# Refining a nanobody against an LprI-like domain

The target is the lysozyme inhibitor LprI-like N-terminal domain-containing protein from Burkholderiales.

Target sequence: MKSWIIAAACCTVATAWAGPTCEGLRTEFDTMACLHRIYQEAEQGLGTRYQELVSLLDADGRKRLRGGQLAWLKSRNTSCSQRKGTSTLIDPRCMAEVTTARTQWLQERIGECRGAAGCLNDRL

Starting nanobody, numbered sequentially along the chain: QVQLVESGGGLVQAGGSLKVSCAASGRDFKYYAMAWFRQAPGKEREFVSGITSNGGTKYADSVKGRFTISRDNTKNTVSLQMDSLKPEDTAVYYCAAALNLNLGRIPAELFDYWGQGTQVTVSS

Computed backbone of the complex, before any changes:
Amino acid sequence: MKSWIIAAACCTVATAWAGPTCEGLRTEFDTMACLHRIYQEAEQGLGTRYQELVSLLDADGRKRLRGGQLAWLKSRNTSCSQRKGTSTLIDPRCMAEVTTARTQWLQERIGECRGAAGCLNDRL
Amino acid sequence: QVQLVESGGGLVQAGGSLKVSCAASGRDFKYYAMAWFRQAPGKEREFVSGITSNGGTKYADSVKGRFTISRDNTKNTVSLQMDSLKPEDTAVYYCAAALNLNLGRIPAELFDYWGQGTQVTVSS
């Protein structure tokens, strides 16, 4: 007797992390303003953590971090862009989510640099 | 790698205007934050103005309302329009680049790439 395995073929794509702070707003203008603010805050956090990590690294680490950061910036642009007709649109939810995740990654590297083992350049 | 070349410096009378420009090499210019620093004889290099990859700007208090930073990603240039010039604006002006810039505190050591500078002299 063959076992019946029901493969759930659906990718459970996590819903955009827009969070409850941008849900239930009365207008699309208010929603877009909310998302823009969240993205701007994420960009500020990214810049702060990136510069903090740079300050902790030696020359080799800074070179590695810079290469990875440039690649990440290009990847974010691709991942958060959508073609709509002849235009390219940036998804502000995507931008905020991906930027926040990168900022957390930077915070983890900062924590390692400040730990007993010191910075681990191979993780950059 | 980014190579930066400043131009447009010169001699100008107090109250006059001058525009300095910075040409950047490479196709990745749009991902870089850019800044102008200046160094007068016998003084430390100081921040003048910065512009993020997204167009956010910051100015040192001593130049606010007189200087305007701008960028053109199609021409790979960043410019500093300097109006109402004063003798204390006399310095070598340097262009600098970094991948991420928090518009809070902007110390020079955060920048990876520098131009050779252009002299600005403001006579009384």

Every structure and effect described here comes from comparing computer models, and none has been measured.

## Step 1

With Y31W in CDR1 and L99Q and L110R in CDR3, is the nanobody predicted to bind more tightly or more loosely than the starting design?

Much more loosely, and the model finds no reliable pose. Originally, binder Y31 rests against target L70, L73 and K74, L99 against target Y50, R66, Q69 and L70, and L110 against target Q51. Polar glutamine probably suits that partly greasy surface poorly, though the bulkier tryptophan or charged arginine could also be responsible.

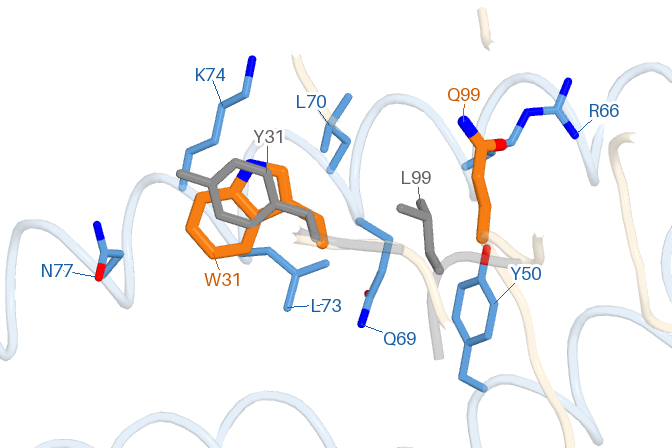
Y31W and L99Q overlaid on the earlier pose near target Y50, L70 and L73, with old side chains gray, new ones orange and target residues blue. Dashes in these pictures mark polar contacts in a single prediction; the discussion ignores those that don't recur across predictions.

## Step 2

Do D28N in CDR1 and N100S in CDR3 weaken predicted binding?

Yes, greatly, leaving the placement uncertain. Binder D28 forms a salt bridge with target K74, which neutral asparagine cannot keep. Binder N100 lies against target Y50 and hydrogen-bonds to Q69, a partner that serine may be too short to reach.

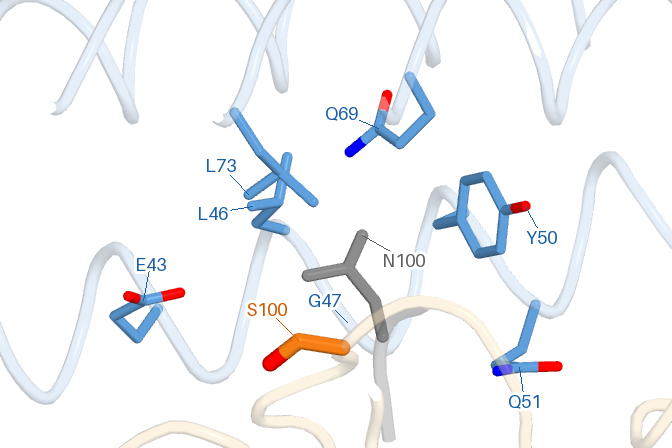
N100S overlaid on the earlier pose near target Y50, Q51 and Q69.

## Step 3

Are Y32E in CDR1 and N102Q and L110F in CDR3 likely to strengthen binding?

No, they probably weaken it sharply, and no dependable complex emerges. Binder Y32 only grazes target L70, while N102 sits against target G47 and hydrogen-bonds to T48. Lengthening that amide, or putting a charge near L70, could upset the fit. The effect of phenylalanine beside target Q51 cannot be separated out.

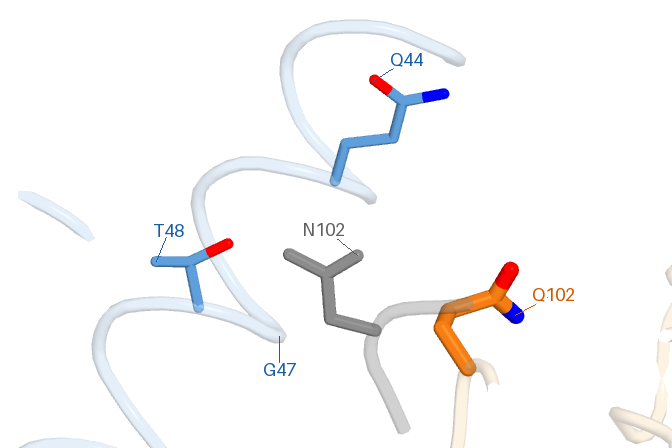
N102Q overlaid on the earlier pose near target Q44, G47 and T48.

## Step 4

Would N54V in CDR2, with L99S and Y113F in CDR3, tend to improve or spoil modelled binding?

They tend to spoil it badly, with no convincing pose. Valine cannot make binder N54's hydrogen bond to target E43, and phenylalanine lacks the hydroxyl that Y113 can offer target R66. Serine also removes most of L99's nonpolar bulk, so there are three plausible causes.

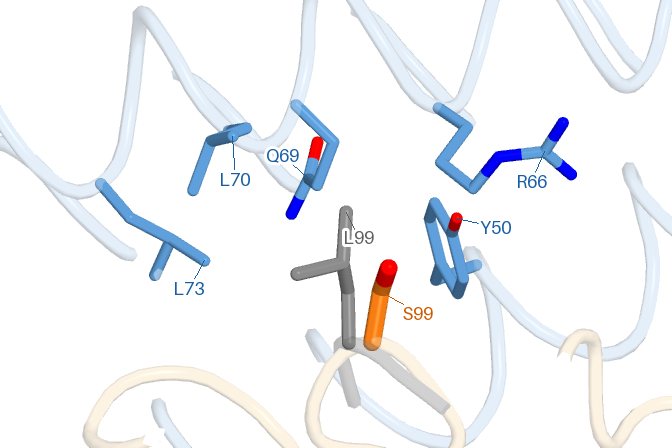
L99S overlaid on the earlier pose near target Y50, R66, Q69 and L70.

## Step 5

Do Y32M in CDR1 and L101D and Y113R in CDR3 reduce predicted affinity?

Yes, it seems to fall steeply, and the pose is unresolved. Binder Y32 and L101 only brush target L70 and Q51, respectively. Binder Y113, however, leans on and hydrogen-bonds to target R66, and an arginine there might be repelled. The starting design remains the running best.

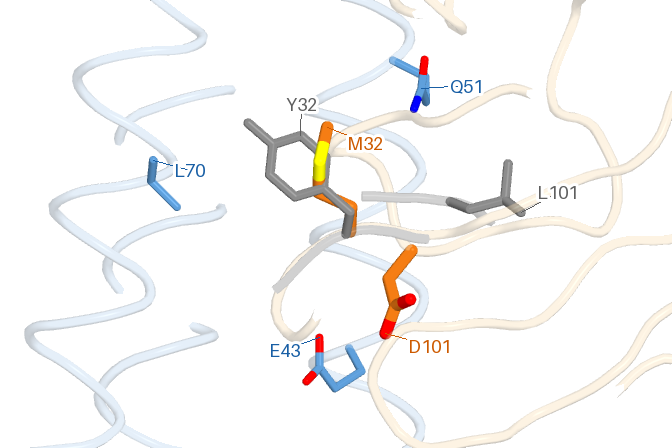
L101D and Y32M overlaid on the earlier pose near target E43, Q51 and L70.

## Step 6

Relative to the running best, do A33S in CDR1, N54S in CDR2 and I106V in CDR3 give a tighter or a looser predicted binder?

Tighter, and all three edits carry forward. Binder position 54 gives up its hydrogen bond to target E43 and now just brushes Q40. Positions 33 and 106 have no steady target contact before or after. These contacts do not explain the gain, although smaller side chains might let the loops settle better.

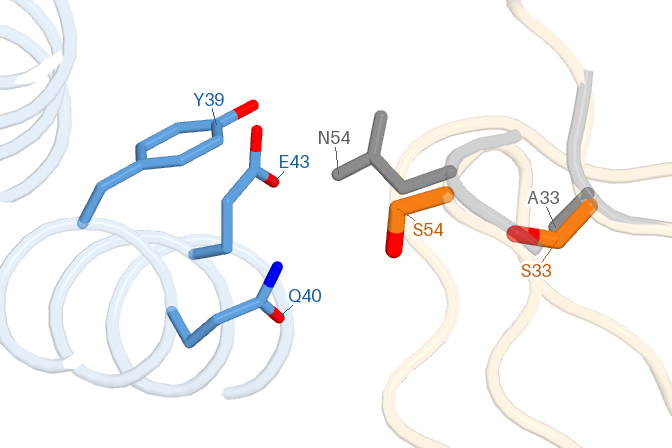
N54S and A33S, with target Y39, Q40 and E43.

## Step 7

Do D28E in CDR1 and N100I and L101S in CDR3 weaken binding in the model?

Yes, considerably. Binder E28 keeps the salt bridge to target K74, and S101 gains hydrogen bonds to target E43 and the G47 backbone. But where binder N100 touches target L46, Y50 and Q69, I100 meets only Y50. Losing the hydrogen bond to Q69 may cost more than the new bonds return.

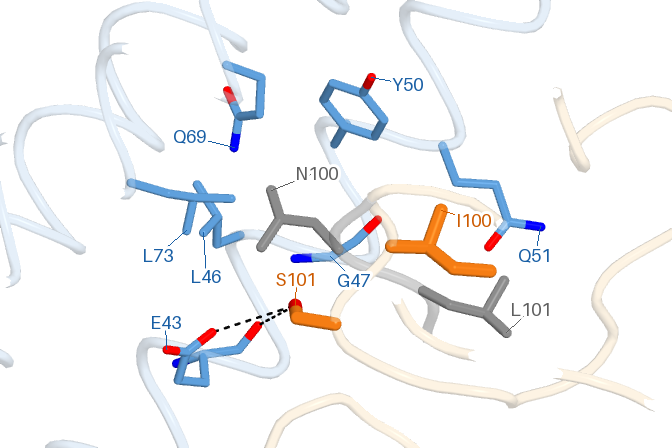
N100I and L101S, with target E43, L46, G47, Y50 and Q69.

## Step 8

Are R105T, P107R and L110F, all in CDR3, likely to strengthen binding?

Yes, likely, and this variant becomes the running best. Binder T105 hydrogen-bonds to target Q51, which R105 only skimmed. F110 lies against Q51 as leucine did, and position 107 still has no steady contact.

Elsewhere, binder L99 reaches target L73 and L101 settles against Q51, while N100 and N102 lose packing against target Q69 and G47, respectively. The loop seems to fit better overall, but no single edit earns the credit. L110F also appeared in step 3, so its companions matter.

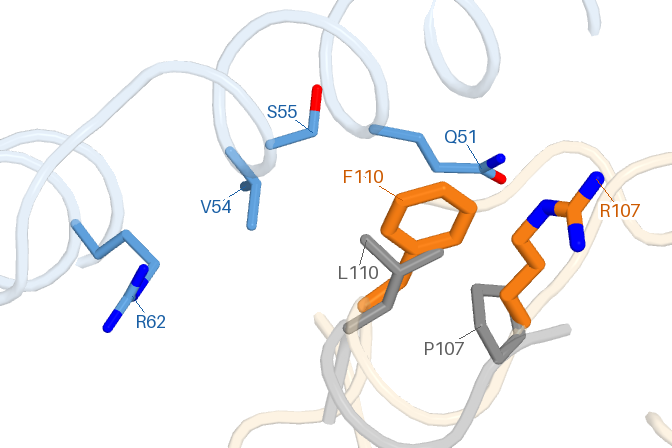
L110F and P107R, with target Q51, V54, S55 and R62.

## Step 9

Would S54N in CDR2, with N102E and F110N in CDR3, tend to improve or spoil predicted binding?

They tend to spoil it severely. Binder N102 hydrogen-bonds to target T48 and, through backbone, to Q51, whereas the longer, charged E102 keeps neither bond. N110 still meets target Q51, and the restored N54 only grazes target Y39 and E43. The pose shifts, and binder L99 and L101 lose their new contacts, suggesting that the whole loop is disturbed.

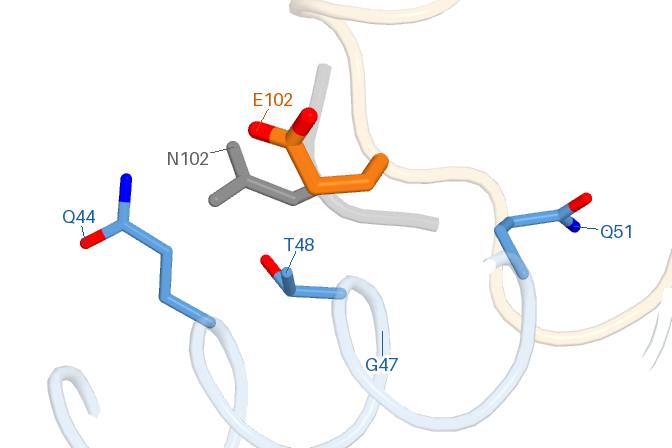
N102E, with target Q44, G47, T48 and Q51.

## Step 10

Do L99I and N102I in CDR3 reduce computed affinity?

Yes, it seems to decrease. Binder I99 keeps target Y50, Q69 and L70 but loses R66 and L73, so shape may matter as well as greasiness. I102 rests against target Q44, G47 and Q51 without either of asparagine's hydrogen bonds, and binder L101 slips off Q51.

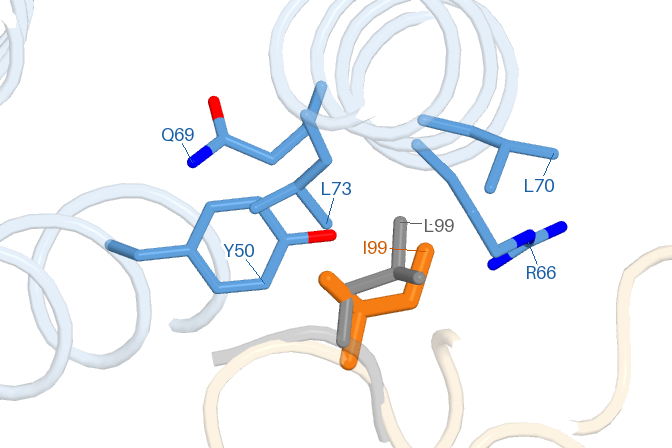
L99I, with target Y50, R66, Q69, L70 and L73.

## Step 11

Relative to the running best, is the variant with D28G in CDR1 and L99K in CDR3 expected to bind more tightly or more loosely?

Far more loosely, and the model cannot place it with confidence. Glycine removes binder D28's salt bridge to target K74 and its side-chain contact with L70. Lysine brings a positive charge to L99's partly nonpolar site beside target R66. Either change could be costly.

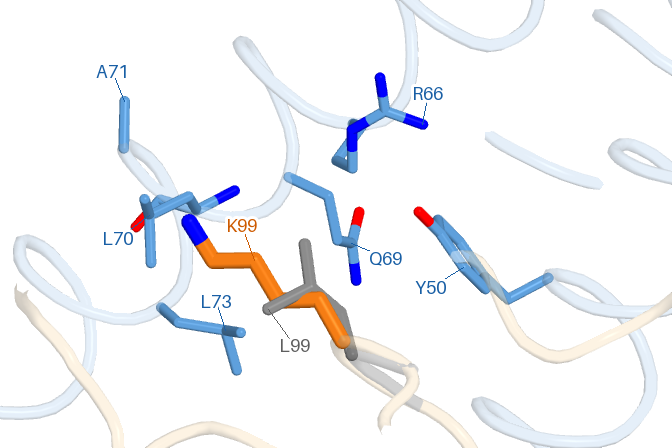
L99K overlaid on the earlier pose near target Y50, R66, L70 and L73.

## Step 12

Do L101F and V106I in CDR3 weaken predicted binding?

Yes, they do. Binder F101 lies against target Q51 just as leucine does, so the ring adds no partner. V106 lightly touches Q51, while I106 has no steady contact. Such small differences leave the loss largely unexplained.

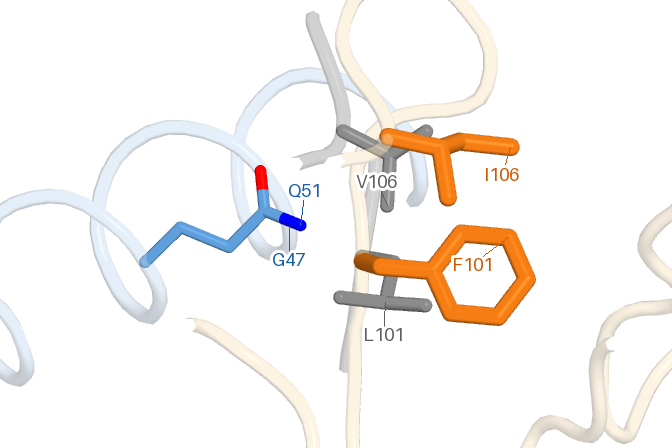
L101F and V106I, with target G47 and Q51.

## Step 13

Are L99V, V106T and F110L, all in CDR3, likely to strengthen binding?

No, they probably weaken it a great deal. Binder V99 retains target R66 and Q69 but loses Y50, L70 and L73, presumably because it is too short. T106 loses valine's faint touch on target Q51, while L110 stays against it. Binder N100 regains packing on target Q69, apparently too little to compensate.

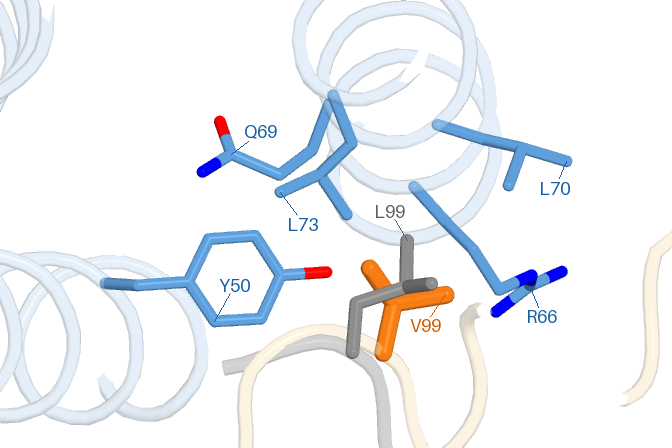
L99V, with target Y50, R66, Q69, L70 and L73.

## Step 14

Would Y31Q in CDR1, with N100H and N102Q in CDR3, tend to improve or spoil modelled binding?

They tend to spoil it markedly. Binder Q31 gains a hydrogen bond to target N77 but loses L73. H100 keeps asparagine's bond to target Q69 and adds contacts with G47 and Q51. Q102 loses both hydrogen bonds, to target T48 and Q51, and binder L101 leaves Q51. The losses at 31 and 102 may outweigh the additions, though histidine could also crowd the loop.

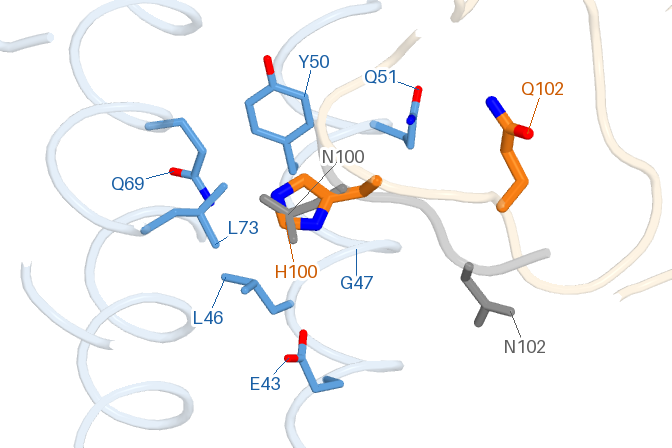
N100H and N102Q, with target L46, G47, Y50, Q51 and Q69.

## Step 15

Do G56R in CDR2 and F111L in CDR3 reduce predicted affinity?

No, it seems to increase, and both edits join the running best. Binder G56 has no steady target contact, but the long arginine reaches target Q44 and hydrogen-bonds to it. That is a plausible source of the gain. Position 111 has no steady contact with either side chain, although it could act through loop shape.

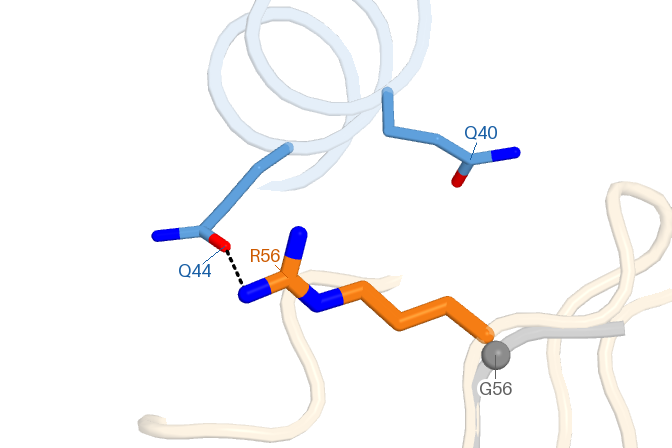
G56R, with target Q40 and Q44.

## Step 16

Relative to the running best, do D28Y in CDR1 and L101Y and T105I in CDR3 give a tighter or a looser predicted binder?

A much looser one, without a trustworthy pose. Tyrosine cannot replace binder D28's charge opposite target K74, and isoleucine lacks the hydroxyl that T105 offers target Q51. Y101 also puts a larger side chain where leucine already meets Q51.

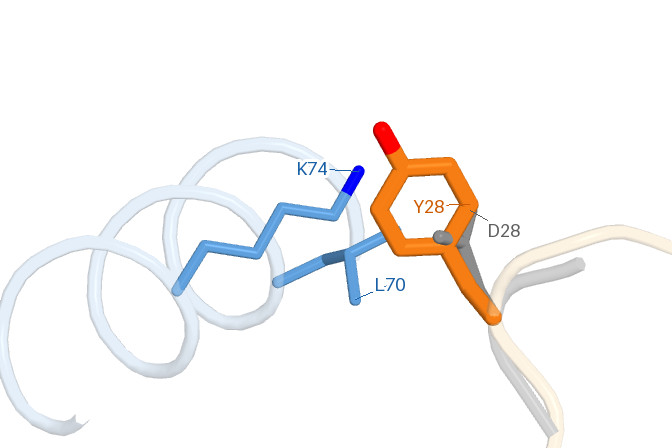
D28Y overlaid on the earlier pose near target L70 and K74.

## Step 17

Do Y31S in CDR1, S54T in CDR2 and F110L in CDR3 weaken computed binding?

Yes, substantially. Binder Y31 covers target L70, L73 and K74, but little S31 only grazes the two leucines. In the running best, binder S54 hydrogen-bonds to target Q40. T54 loses that bond, and nearby R56 loses its bond to target Q44. L110 still meets target Q51, so the visible damage lies in CDR1 and CDR2.

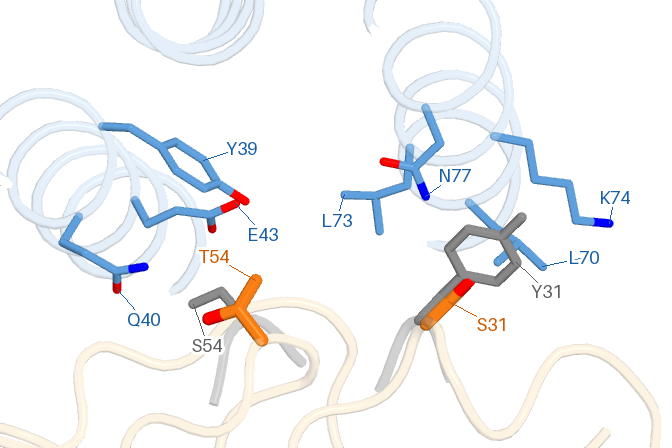
Y31S and S54T, with target Q40, E43, L70, L73 and K74.

## Step 18

Are T105K and R107P in CDR3 likely to strengthen binding?

No, they probably weaken it drastically, and no clear pose remains. Lysine may be too long to reproduce binder T105's hydrogen bond to target Q51. R107 has no steady target contact, so restoring proline would presumably act by constraining the loop.

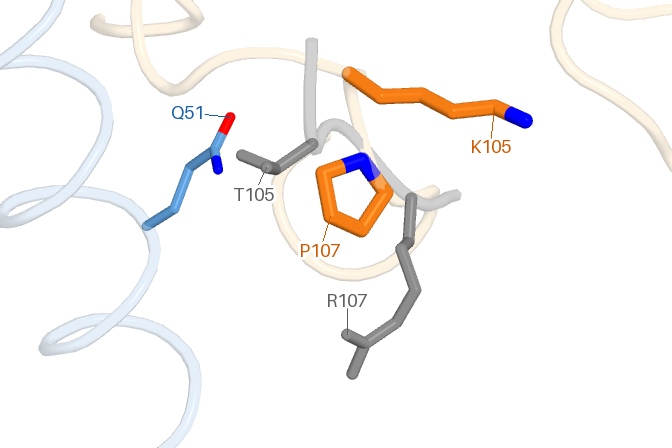
T105K and R107P overlaid on the earlier pose near target Q51.

## The resulting design

The overall best comes from step 15 and carries A33S, N54S, G56R, R105T, I106V, P107R, L110F and F111L. It is predicted to bind far better than the starting nanobody, with a confidently modelled interface.

Final sequence: QVQLVESGGGLVQAGGSLKVSCAASGRDFKYYSMAWFRQAPGKEREFVSGITSSGRTKYADSVKGRFTISRDNTKNTVSLQMDSLKPEDTAVYYCAAALNLNLGTVRAEFLDYWGQGTQVTVSS

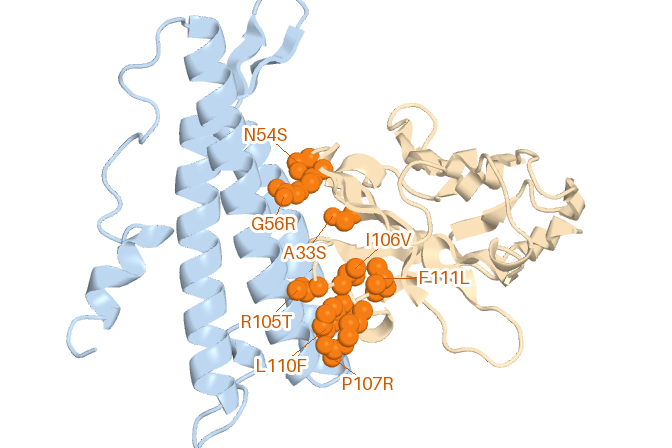
The final complex, with the target pale blue, the binder pale orange and side chains that differ from the start as orange spheres.

## What the predictions favor

The site is helical, and CDR3 supplies most of the contacts. Since edits always came in groups, the preferences at individual positions are inferences.

The predictions favor leucine at binder position 99, spanning target Y50, R66, Q69, L70 and L73, and tyrosine at 31, covering L70, L73 and K74. Around these, binder D28 and D112 provide negative charges for target K74 and R66. Binder Y113 also engages R66, and E109 makes a backbone hydrogen bond with target R62.

Compact polar side chains suit the binder's hydrogen-bonding positions: N100 for target Q69, N102 for T48, T105 for Q51 and S54 for Q40. Reaching target Q44 from binder position 56 appears to call for a long donor such as arginine. Binder L101 and F110 give target Q51 nonpolar cover.

The predictions argue against shortening, reshaping or adding polarity to L99, replacing Y31 or Y113, removing D28's charge, and swapping N100 or N102 for longer or greasy side chains. They also give little reason to pursue new hydrogen bonds at the expense of these established contacts.